# Tuning a nanobody against a sulfur carrier protein

A lysine sits near the end of a helix in the molybdopterin synthase sulfur carrier subunit of Phlebotomus, offering a binder both a positive charge and a greasy stem. Beside it lie a phenylalanine and the edge of a beta strand. This patch is our target. Every structure and binding effect below is a computer's prediction, never a measurement.

Target sequence: MSDRVQVKVLFFAKCREIAGVSSVLYCVPPRVDRHLLVDEICDKFGFGNIRENLIVAINEQYCSAEAGGVLEIKEGDEIALIPPISGG

Starting nanobody: QVQLVESGGGSVQAGGSLRLSCVASGDTFSIRTMGWFRQAPGKEREGVAALDADAIVIYYADSVKGRFTVSLDNAKNTVYLQMNSLKPEDTALYYCAANTSRKGGLYLEDNFDYWGQGTQVTVSA

Co-folded model of the target and the binder:
Amino acid sequence: MSDRVQVKVLFFAKCREIAGVSSVLYCVPPRVDRHLLVDEICDKFGFGNIRENLIVAINEQYCSAEAGGVLEIKEGDEIALIPPISGG
Amino acid sequence: QVQLVESGGGSVQAGGSLRLSCVASGDTFSIRTMGWFRQAPGKEREGVAALDADAIVIYYADSVKGRFTVSLDNAKNTVYLQMNSLKPEDTALYYCAANTSRKGGLYLEDNFDYWGQGTQVTVSA
Repeated sequence: MSDRVQVKVLFFAKCREIAGVSSVLYCVPPRVDRHLLVDEICDKFGFGNIRENLIVAINEQYCSAEAGGVLEIKEGDEIALIPPISGG
Repeated sequence: QVQLVESGGGSVQAGGSLRLSCVASGDTFSIRTMGWFRQAPGKEREGVAALDADAIVIYYADSVKGRFTVSLDNAKNTVYLQMNSLKPEDTALYYCAANTSRKGGLYLEDNFDYWGQGTQVTVSA
């Protein structure tokens, strides 16, 4: 019995180039600190150089400005990592 | 020091199924990721499916999504590749590989430092 849900993590632009893949399946706790989750993903996929500028979107919605670091995640959610667009 | 031994390859007609197995031995606690790559004649080797040691992150190539399933039996240090709805373009030498590198890039091929001998999969039209 596991208190984890499976989501799809999507990589765009520079993230896709570095990861070498457009998406992965990712098993996470249904309540997870946003900062910790993004750090873990960046460490696993080698996004250290672009980490501070990444935008996180869940189900095509940018993460809210709410204080907090805790994301409520459900089975089948999509989490997008979007680097800032530059030059174009 | 990790040893990887594949099995389960063979010949099958299009639409058929095969299950590949890869048993890891040696310093298996050092493994971060295990997975499957394939190389068809005249093509570069490509990643097919992989998962990390905790089975938290799972990768599938677009060409195999919905048809192939990678899984891990921790008790046997064995990774499997269930291949369903096989097509002639799946014909290739399939390698089991393990990433024990401390570098980033969990699924980058250059980080996989242990490889099996390969097992041939041939799919007839």

Numbering runs sequentially along each chain, with no antibody scheme. The nanobody's CDR2 loop pairs backbones with target Leu25 and Cys27, while CDR3 rests on target Lys44 and Phe45. Each mutant alters the nanobody and is compared with the baseline, the best design so far.

## 1. I56S

Problem: Ile56 in CDR2 leans on target Tyr26 and pairs backbones with Cys27. True or false: I56S strengthens predicted binding.

Solution: False; it is essentially unchanged, so the baseline stays. Serine keeps both contacts, suggesting that they need little bulk.

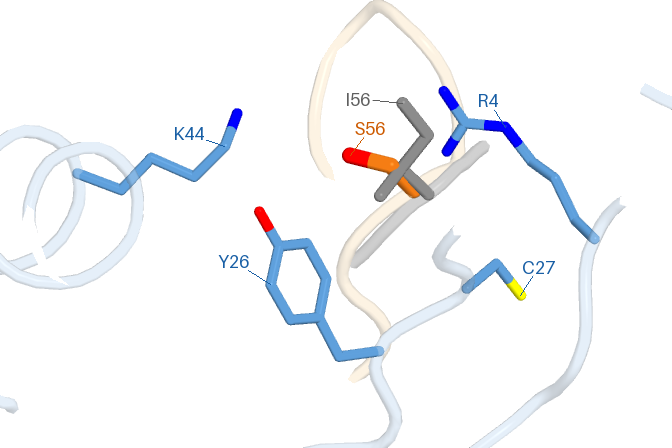
I56S near target Arg4, Tyr26, Cys27 and Lys44, with the old side chain gray, the new one orange and the target blue. In every panel, a dashed line is a polar contact in that particular model; the text goes by what most predictions agree on, which may be fewer bonds.

## 2. T33D+G105K

Problem: Thr33 in CDR1 has no lasting contact, and Gly105 in CDR3 grazes target Phe45. May I ask whether T33D+G105K is bad news for predicted binding?

Solution: Yes, it's bad news. The mutant finds no reliable pose, so contacts cannot tell us which new charge is responsible.

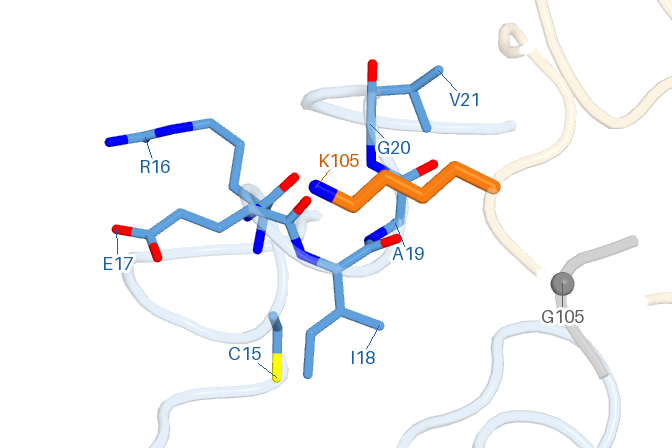
G105K overlaid on the baseline pose, near target Glu17, Ile18 and Ala19.

## 3. Y59E+G104L

Problem: Tyr59 rests on target Val21, while Gly104 has no steady partner. Is Y59E+G104L a predicted gain in affinity?

Solution: No, predicted affinity falls, and the pose becomes uncertain. Glutamate may suit a greasy valine poorly, though the leucine could also matter.

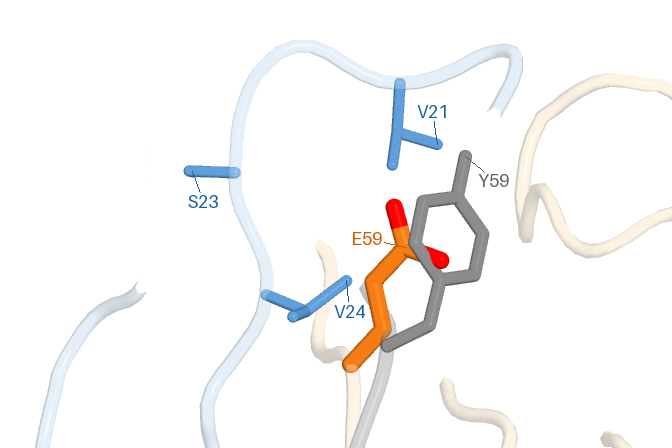
Y59E near target Val21, Ser23 and Val24.

## 4. D52G+V57I

Problem: Asp52 forms a salt bridge with target Lys44, and Val57 nestles among target Val24, Tyr26, Lys44 and Phe45. Would D52G+V57I be expected to raise or lower binding?

Solution: Lower it, most likely. No clear pose emerges. Glycine cannot make the salt bridge, and isoleucine may crowd a snug site.

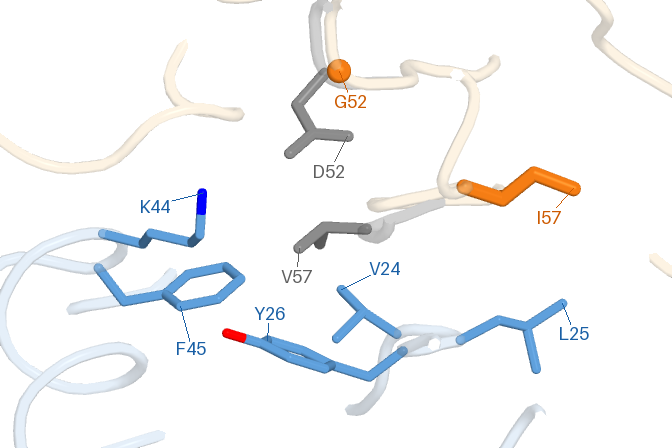
D52G+V57I overlaid on the baseline pose, near target Val24, Tyr26, Lys44 and Phe45.

## 5. V57I+Y59K

Problem: Val57 and Tyr59 cover greasy target surface, including Val24 and Val21. Does V57I+Y59K hold on more tightly?

Solution: Seemingly not; its modelled grip loosens and its placement is unclear. Crowding at 57 or loss of the ring at 59 could be responsible.

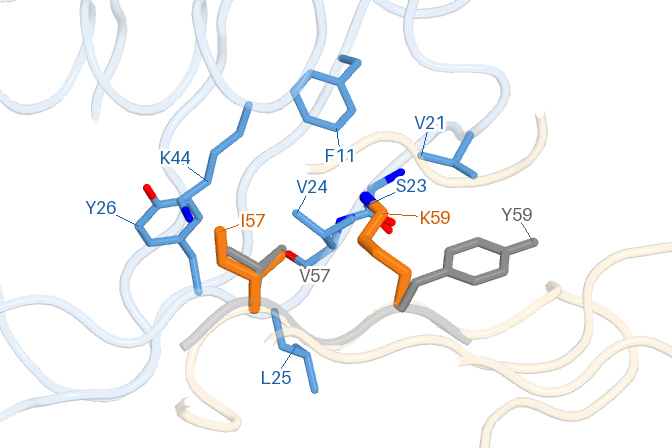
V57I+Y59K overlaid on the baseline pose, near target Val21, Val24 and Tyr26.

## 6. A53S+I56G+V57I+L106F

Problem: Ala53 has no steady contact, Ile56 and Val57 flank target Tyr26, and Leu106 touches target Lys44. Does A53S+I56G+V57I+L106F strengthen predicted binding?

Solution: No, it gets weaker, with no dependable pose. Glycine may loosen the paired strand. V57I is again involved, but never appears alone.

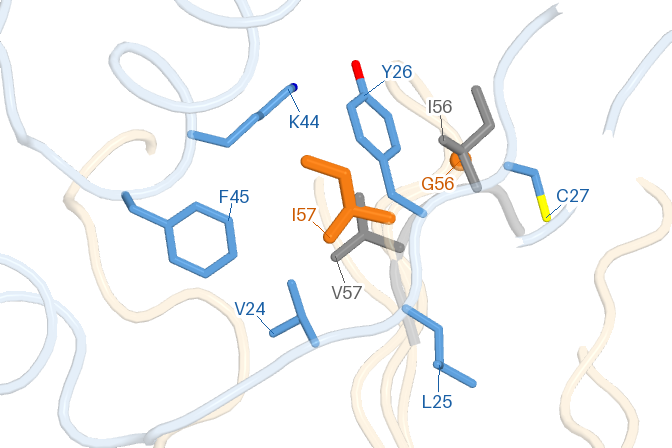
I56G+V57I near target Val24, Tyr26, Cys27 and Phe45.

## 7. D52A+G105I

Problem: Asp52 pairs with target Lys44, and Gly105 brushes target Phe45. True or false: D52A+G105I strengthens predicted binding.

Solution: False; it weakens, and the pose is unresolved. As in mutant 4, losing the salt bridge is a plausible but unisolated cause.

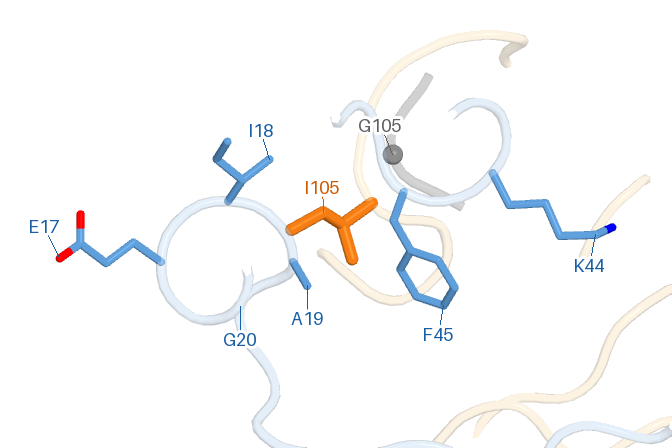
G105I overlaid on the baseline pose, near target Ile18, Lys44 and Phe45.

## 8. G105E+L106Y

Problem: Gly105 skims target Phe45, and Leu106 lies against target Lys44. Is G105E+L106Y bad news for predicted binding?

Solution: Yes, it is. Without a trustworthy pose, we can only guess that the acid or the larger ring fits badly.

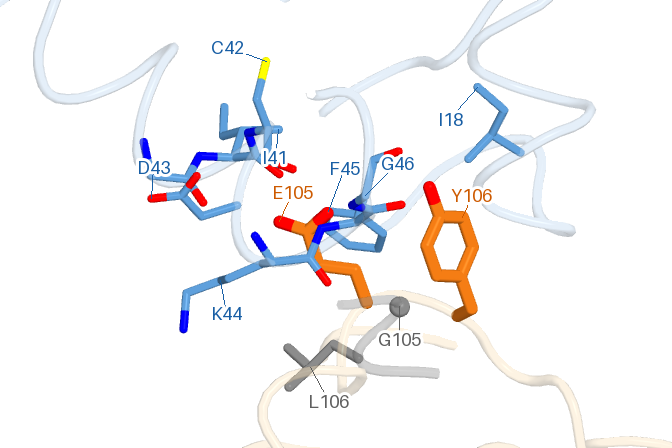
G105E+L106Y overlaid on the baseline pose, near target Ile18, Asp43, Lys44 and Phe45.

## 9. I56T

Problem: Ile56 meets target Tyr26 with its side chain and Cys27 with its backbone. Is I56T a predicted gain in affinity?

Solution: Yes, predicted affinity improves, and this becomes the baseline. Thr56 keeps those contacts, hydrogen-bonds to target Arg4 and touches Lys44. The backbone of nanobody Ala55 also bonds to Arg4. Since serine brought no gain, the benefit probably comes from combining a hydroxyl with a branched, strand-friendly shape.

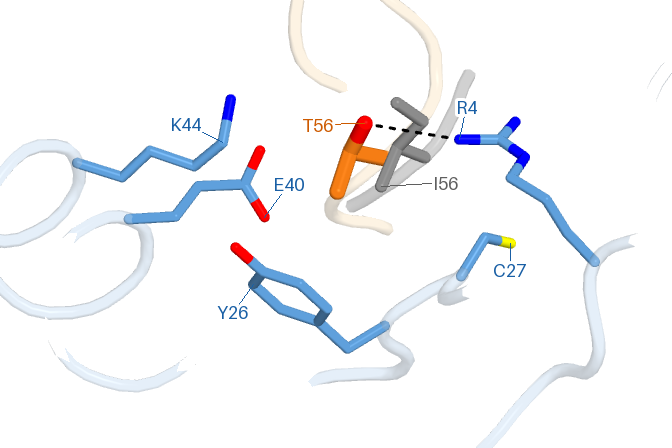
I56T near target Arg4, Tyr26, Cys27 and Lys44.

## 10. D54Y+T56D+V57K+L106D

Problem: In this baseline, Asp54 forms a salt bridge with target Lys44 near the like-charged Glu40. Thr56 bonds to target Arg4, Val57 fills its greasy niche, and Leu106 touches target Phe45. Would D54Y+T56D+V57K+L106D be expected to raise or lower binding?

Solution: Lower it sharply, leaving no credible pose. Removing a salt bridge while charging up packing positions probably does harm in several places.

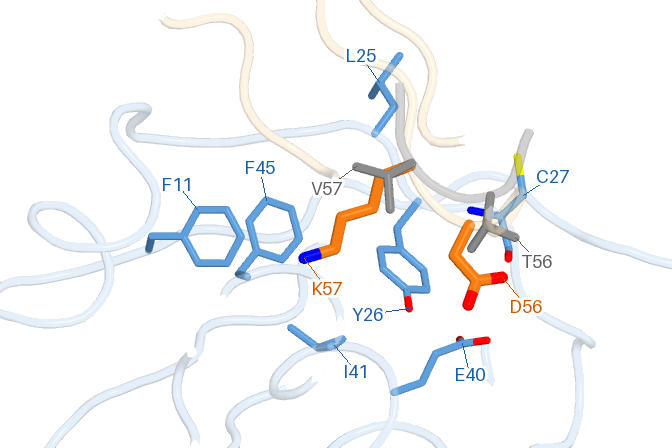
T56D+V57K overlaid on the baseline pose, near target Tyr26, Glu40 and Phe45.

## 11. A55G+T56I

Problem: The Ala55 backbone and Thr56 both hydrogen-bond to target Arg4. Does A55G+T56I hold on more tightly?

Solution: Seemingly not; its modelled grip loosens greatly and the pose is unsettled. Isoleucine undoes the earlier gain, and glycine may make the turn floppier.

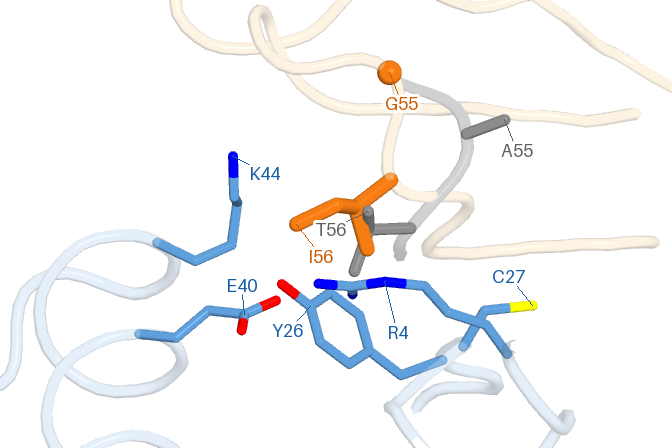
A55G+T56I near target Arg4, Tyr26 and Cys27.

## 12. R102S+K103T

Problem: Arg102 and Lys103 in CDR3 make no lasting target contact. Does R102S+K103T strengthen predicted binding?

Solution: Yes, it does, and both mutations join the baseline. Neither new residue has a steady partner either, so contacts don't explain the gain. Reduced positive charge or a change in loop shape might.

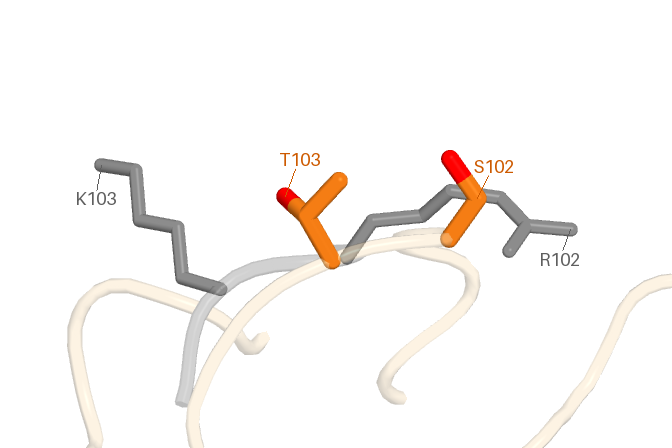
R102S+K103T, with no target residue close enough to draw.

## 13. Y59A

Problem: Tyr59 lies against target Val21. True or false: Y59A strengthens predicted binding.

Solution: False; it gets weaker. Alanine loses Val21 and only grazes target Val24. This lone mutation suggests that the ring supplies useful reach, consistent with mutants 3 and 5.

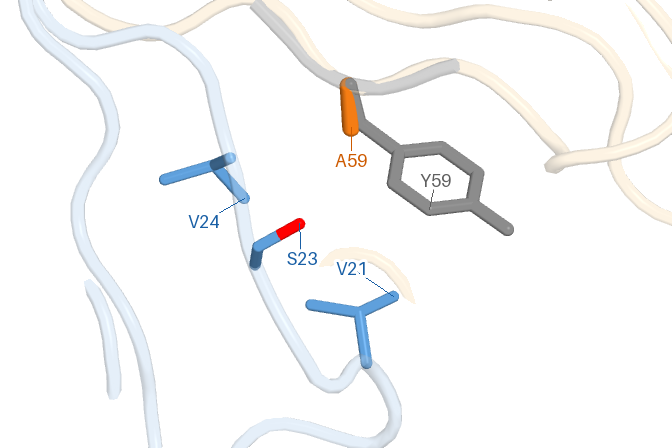
Y59A near target Val21, Ser23 and Val24.

## 14. V57D

Problem: Val57 sits among target Val24, Tyr26, Lys44 and Phe45. May I ask whether V57D is bad news for predicted binding?

Solution: Yes, very bad news, and no convincing pose remains. Aspartate is close to valine in size, but burying its charge among greasy groups probably costs more than nearby Lys44 can repay.

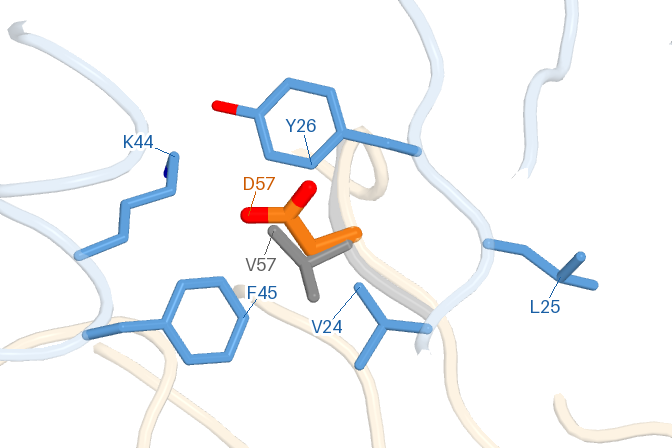
V57D overlaid on the baseline pose, near target Val24, Tyr26, Lys44 and Phe45.

## 15. R32K+D52S+I58L+G104R

Problem: Arg32 skims target Asp43 and Lys44, and Asp52 forms its salt bridge. Ile58 pairs backbones with target Leu25, while Gly104 brushes target Lys44, Phe45 and Gly46. Is R32K+D52S+I58L+G104R a predicted gain in affinity?

Solution: No, predicted affinity drops steeply. Leu58 keeps the pairing and Arg104 reaches target Ile18, but Lys32 and Ser52 have no steady partner. Thr56 also loses its side-chain contacts with target Arg4, Tyr26 and Lys44, hinting that CDR2 shifts without its salt bridge.

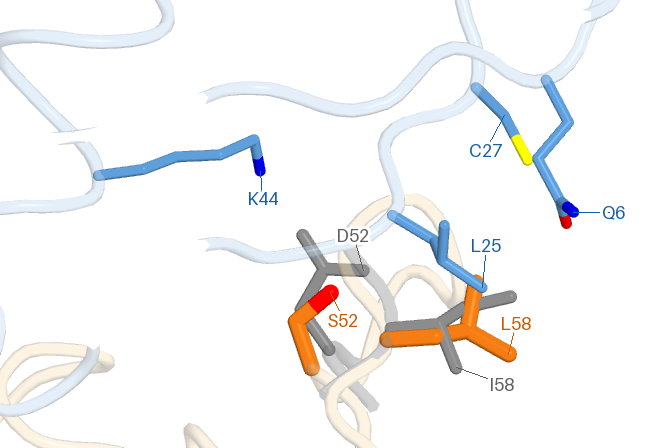
D52S+I58L near target Leu25, Cys27 and Lys44.

## 16. G104I+G105R

Problem: Gly104 and Gly105 only skim the target around Phe45. Would G104I+G105R be expected to raise or lower binding?

Solution: Raise it, most likely, making this the baseline. Ile104 pairs backbones with target Lys44 and presses on Lys44 and Phe45. Arg105 lies on target Ile18 and hydrogen-bonds to the backbones of Ile18 and Phe45. Nanobody Thr103 now touches Phe45, and Tyr107 moves from Phe45 to target Val21.

Arginine's branched tip can bridge backbone oxygens, which may distinguish it from the lysine, isoleucine and glutamate tried at 105. Still, neither mutation is tested alone, so the credit is shared.

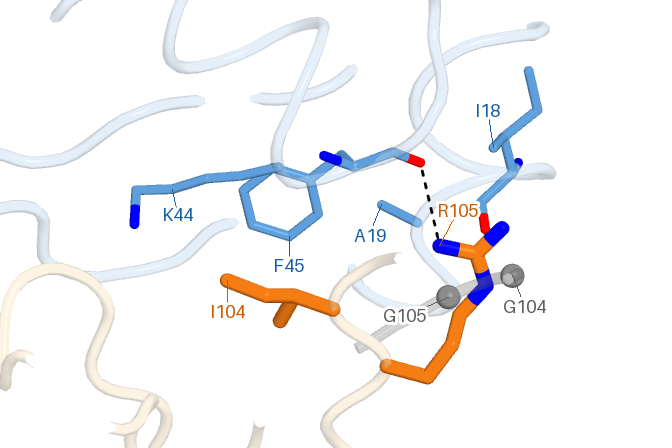
G104I+G105R near target Ile18, Lys44 and Phe45, with the old binder overlaid on the new pose.

## 17. V57S+L106I

Problem: Val57 touches target Val24, Tyr26, Lys44 and Phe45, and Leu106 also meets Phe45. Does V57S+L106I hold on more tightly?

Solution: Seemingly not; its modelled grip is far looser. Ile106 keeps Phe45, but Ser57 retains only Tyr26. The bonds to target Arg4 vanish and Thr103 leaves Phe45, although Tyr107 gains Val24 and Phe45. An underfilled niche at 57 is the likelier cause.

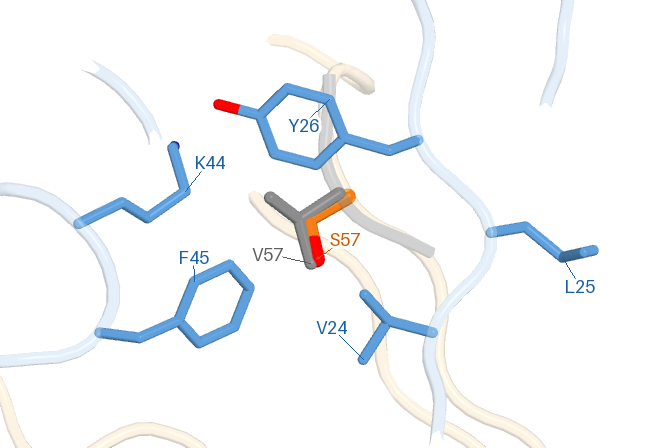
V57S near target Val24, Tyr26, Lys44 and Phe45.

## 18. A53S+A55I+L108P+D110E

Problem: The Ala55 backbone bonds to target Arg4, while Ala53, Leu108 and Asp110 have no steady contacts. Does A53S+A55I+L108P+D110E strengthen predicted binding?

Solution: Yes, and all four mutations are kept. Ile55 preserves the bond, and the other three still lack steady partners. Leu106 replaces Tyr107 against target Val21, and Val57 leaves target Lys44. These shifts don't clearly explain the gain, though proline may stiffen CDR3.

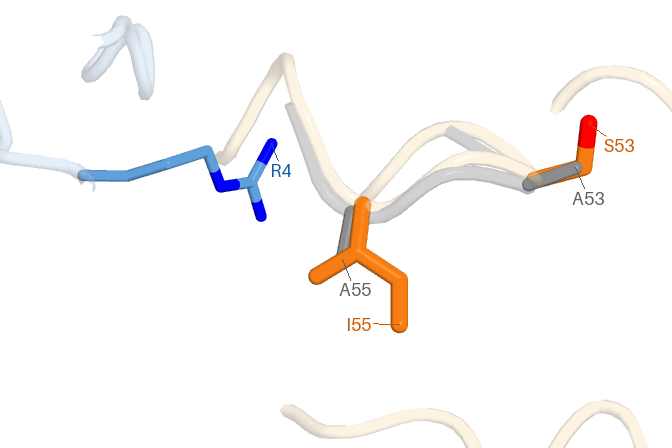
A53S+A55I near target Arg4.

## 19. I55E+I104L+L106R+Y107P

Problem: Ile55 bonds to target Arg4 through its backbone, and Ile104 holds target Lys44 and Phe45. Leu106 rests on target Val21, which Tyr107 only brushes. True or false: I55E+I104L+L106R+Y107P strengthens predicted binding.

Solution: False; it gets much weaker, with no reliable pose. Arginine on a greasy contact or a further proline could upset CDR3, but the causes cannot be separated.

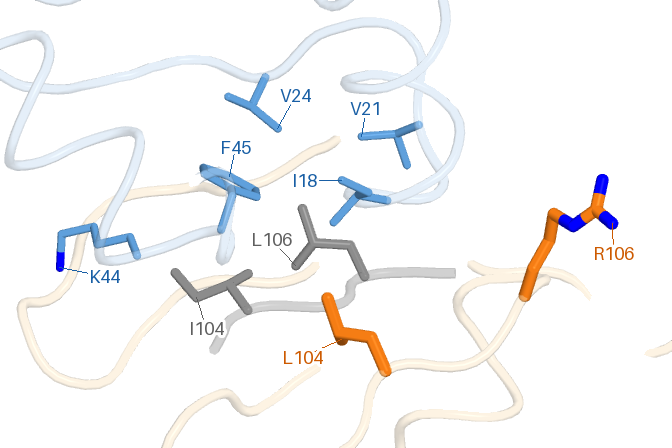
I104L+L106R overlaid on the baseline pose, near target Val21, Lys44 and Phe45.

## What this target wants

The best design is mutant 18, which carries A53S+A55I+I56T+R102S+K103T+G104I+G105R+L108P+D110E. It has a confidently modelled interface and far better predicted binding than the start.

Final nanobody: QVQLVESGGGSVQAGGSLRLSCVASGDTFSIRTMGWFRQAPGKEREGVAALDSDITVIYYADSVKGRFTVSLDNAKNTVYLQMNSLKPEDTALYYCAANTSSTIRLYPEENFDYWGQGTQVTVSA

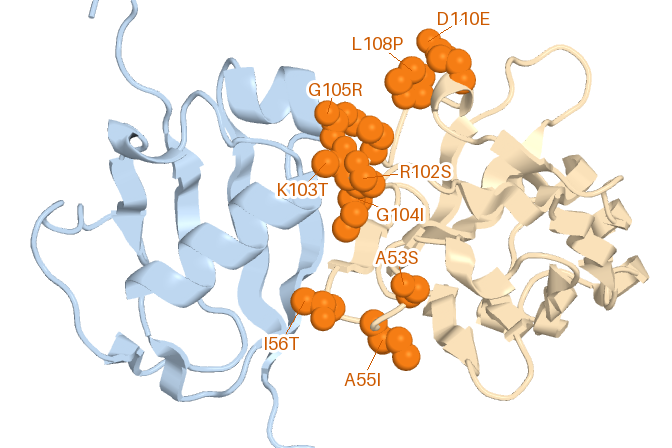
The final complex, with the target pale blue, the nanobody pale orange and side chains that differ from the start as orange spheres.

The predictions favor a CDR2 that pairs with the target's strand, through the backbones of Thr56 and Ile58 against target Cys27 and Leu25. Position 57 suits a compact hydrophobic valine against target Val24, Tyr26 and Phase-neighbor Phe45. Position 59 suits a ring that reaches target Val21, and position 56 a small, branched, polar threonine. Its bond to target Arg4 is not a steady feature of the final model, though the backbone bond from Ile55 is. Acids at 52 and 54 pair with target Lys44.

In CDR3, the predictions favor Ile104 against target Lys44 and Phe45 together with Arg105 reaching the backbones of target Ile18 and Phe45. Small, neutral residues suit 102 and 103, and greasy Leu106 covers target Val21.

They disfavor charge at 57 and trimming the ring at 59. Mutants that remove Asp52, otherwise replace Val57, or put glycine at 55 or 56 also fare badly, though always alongside other mutations.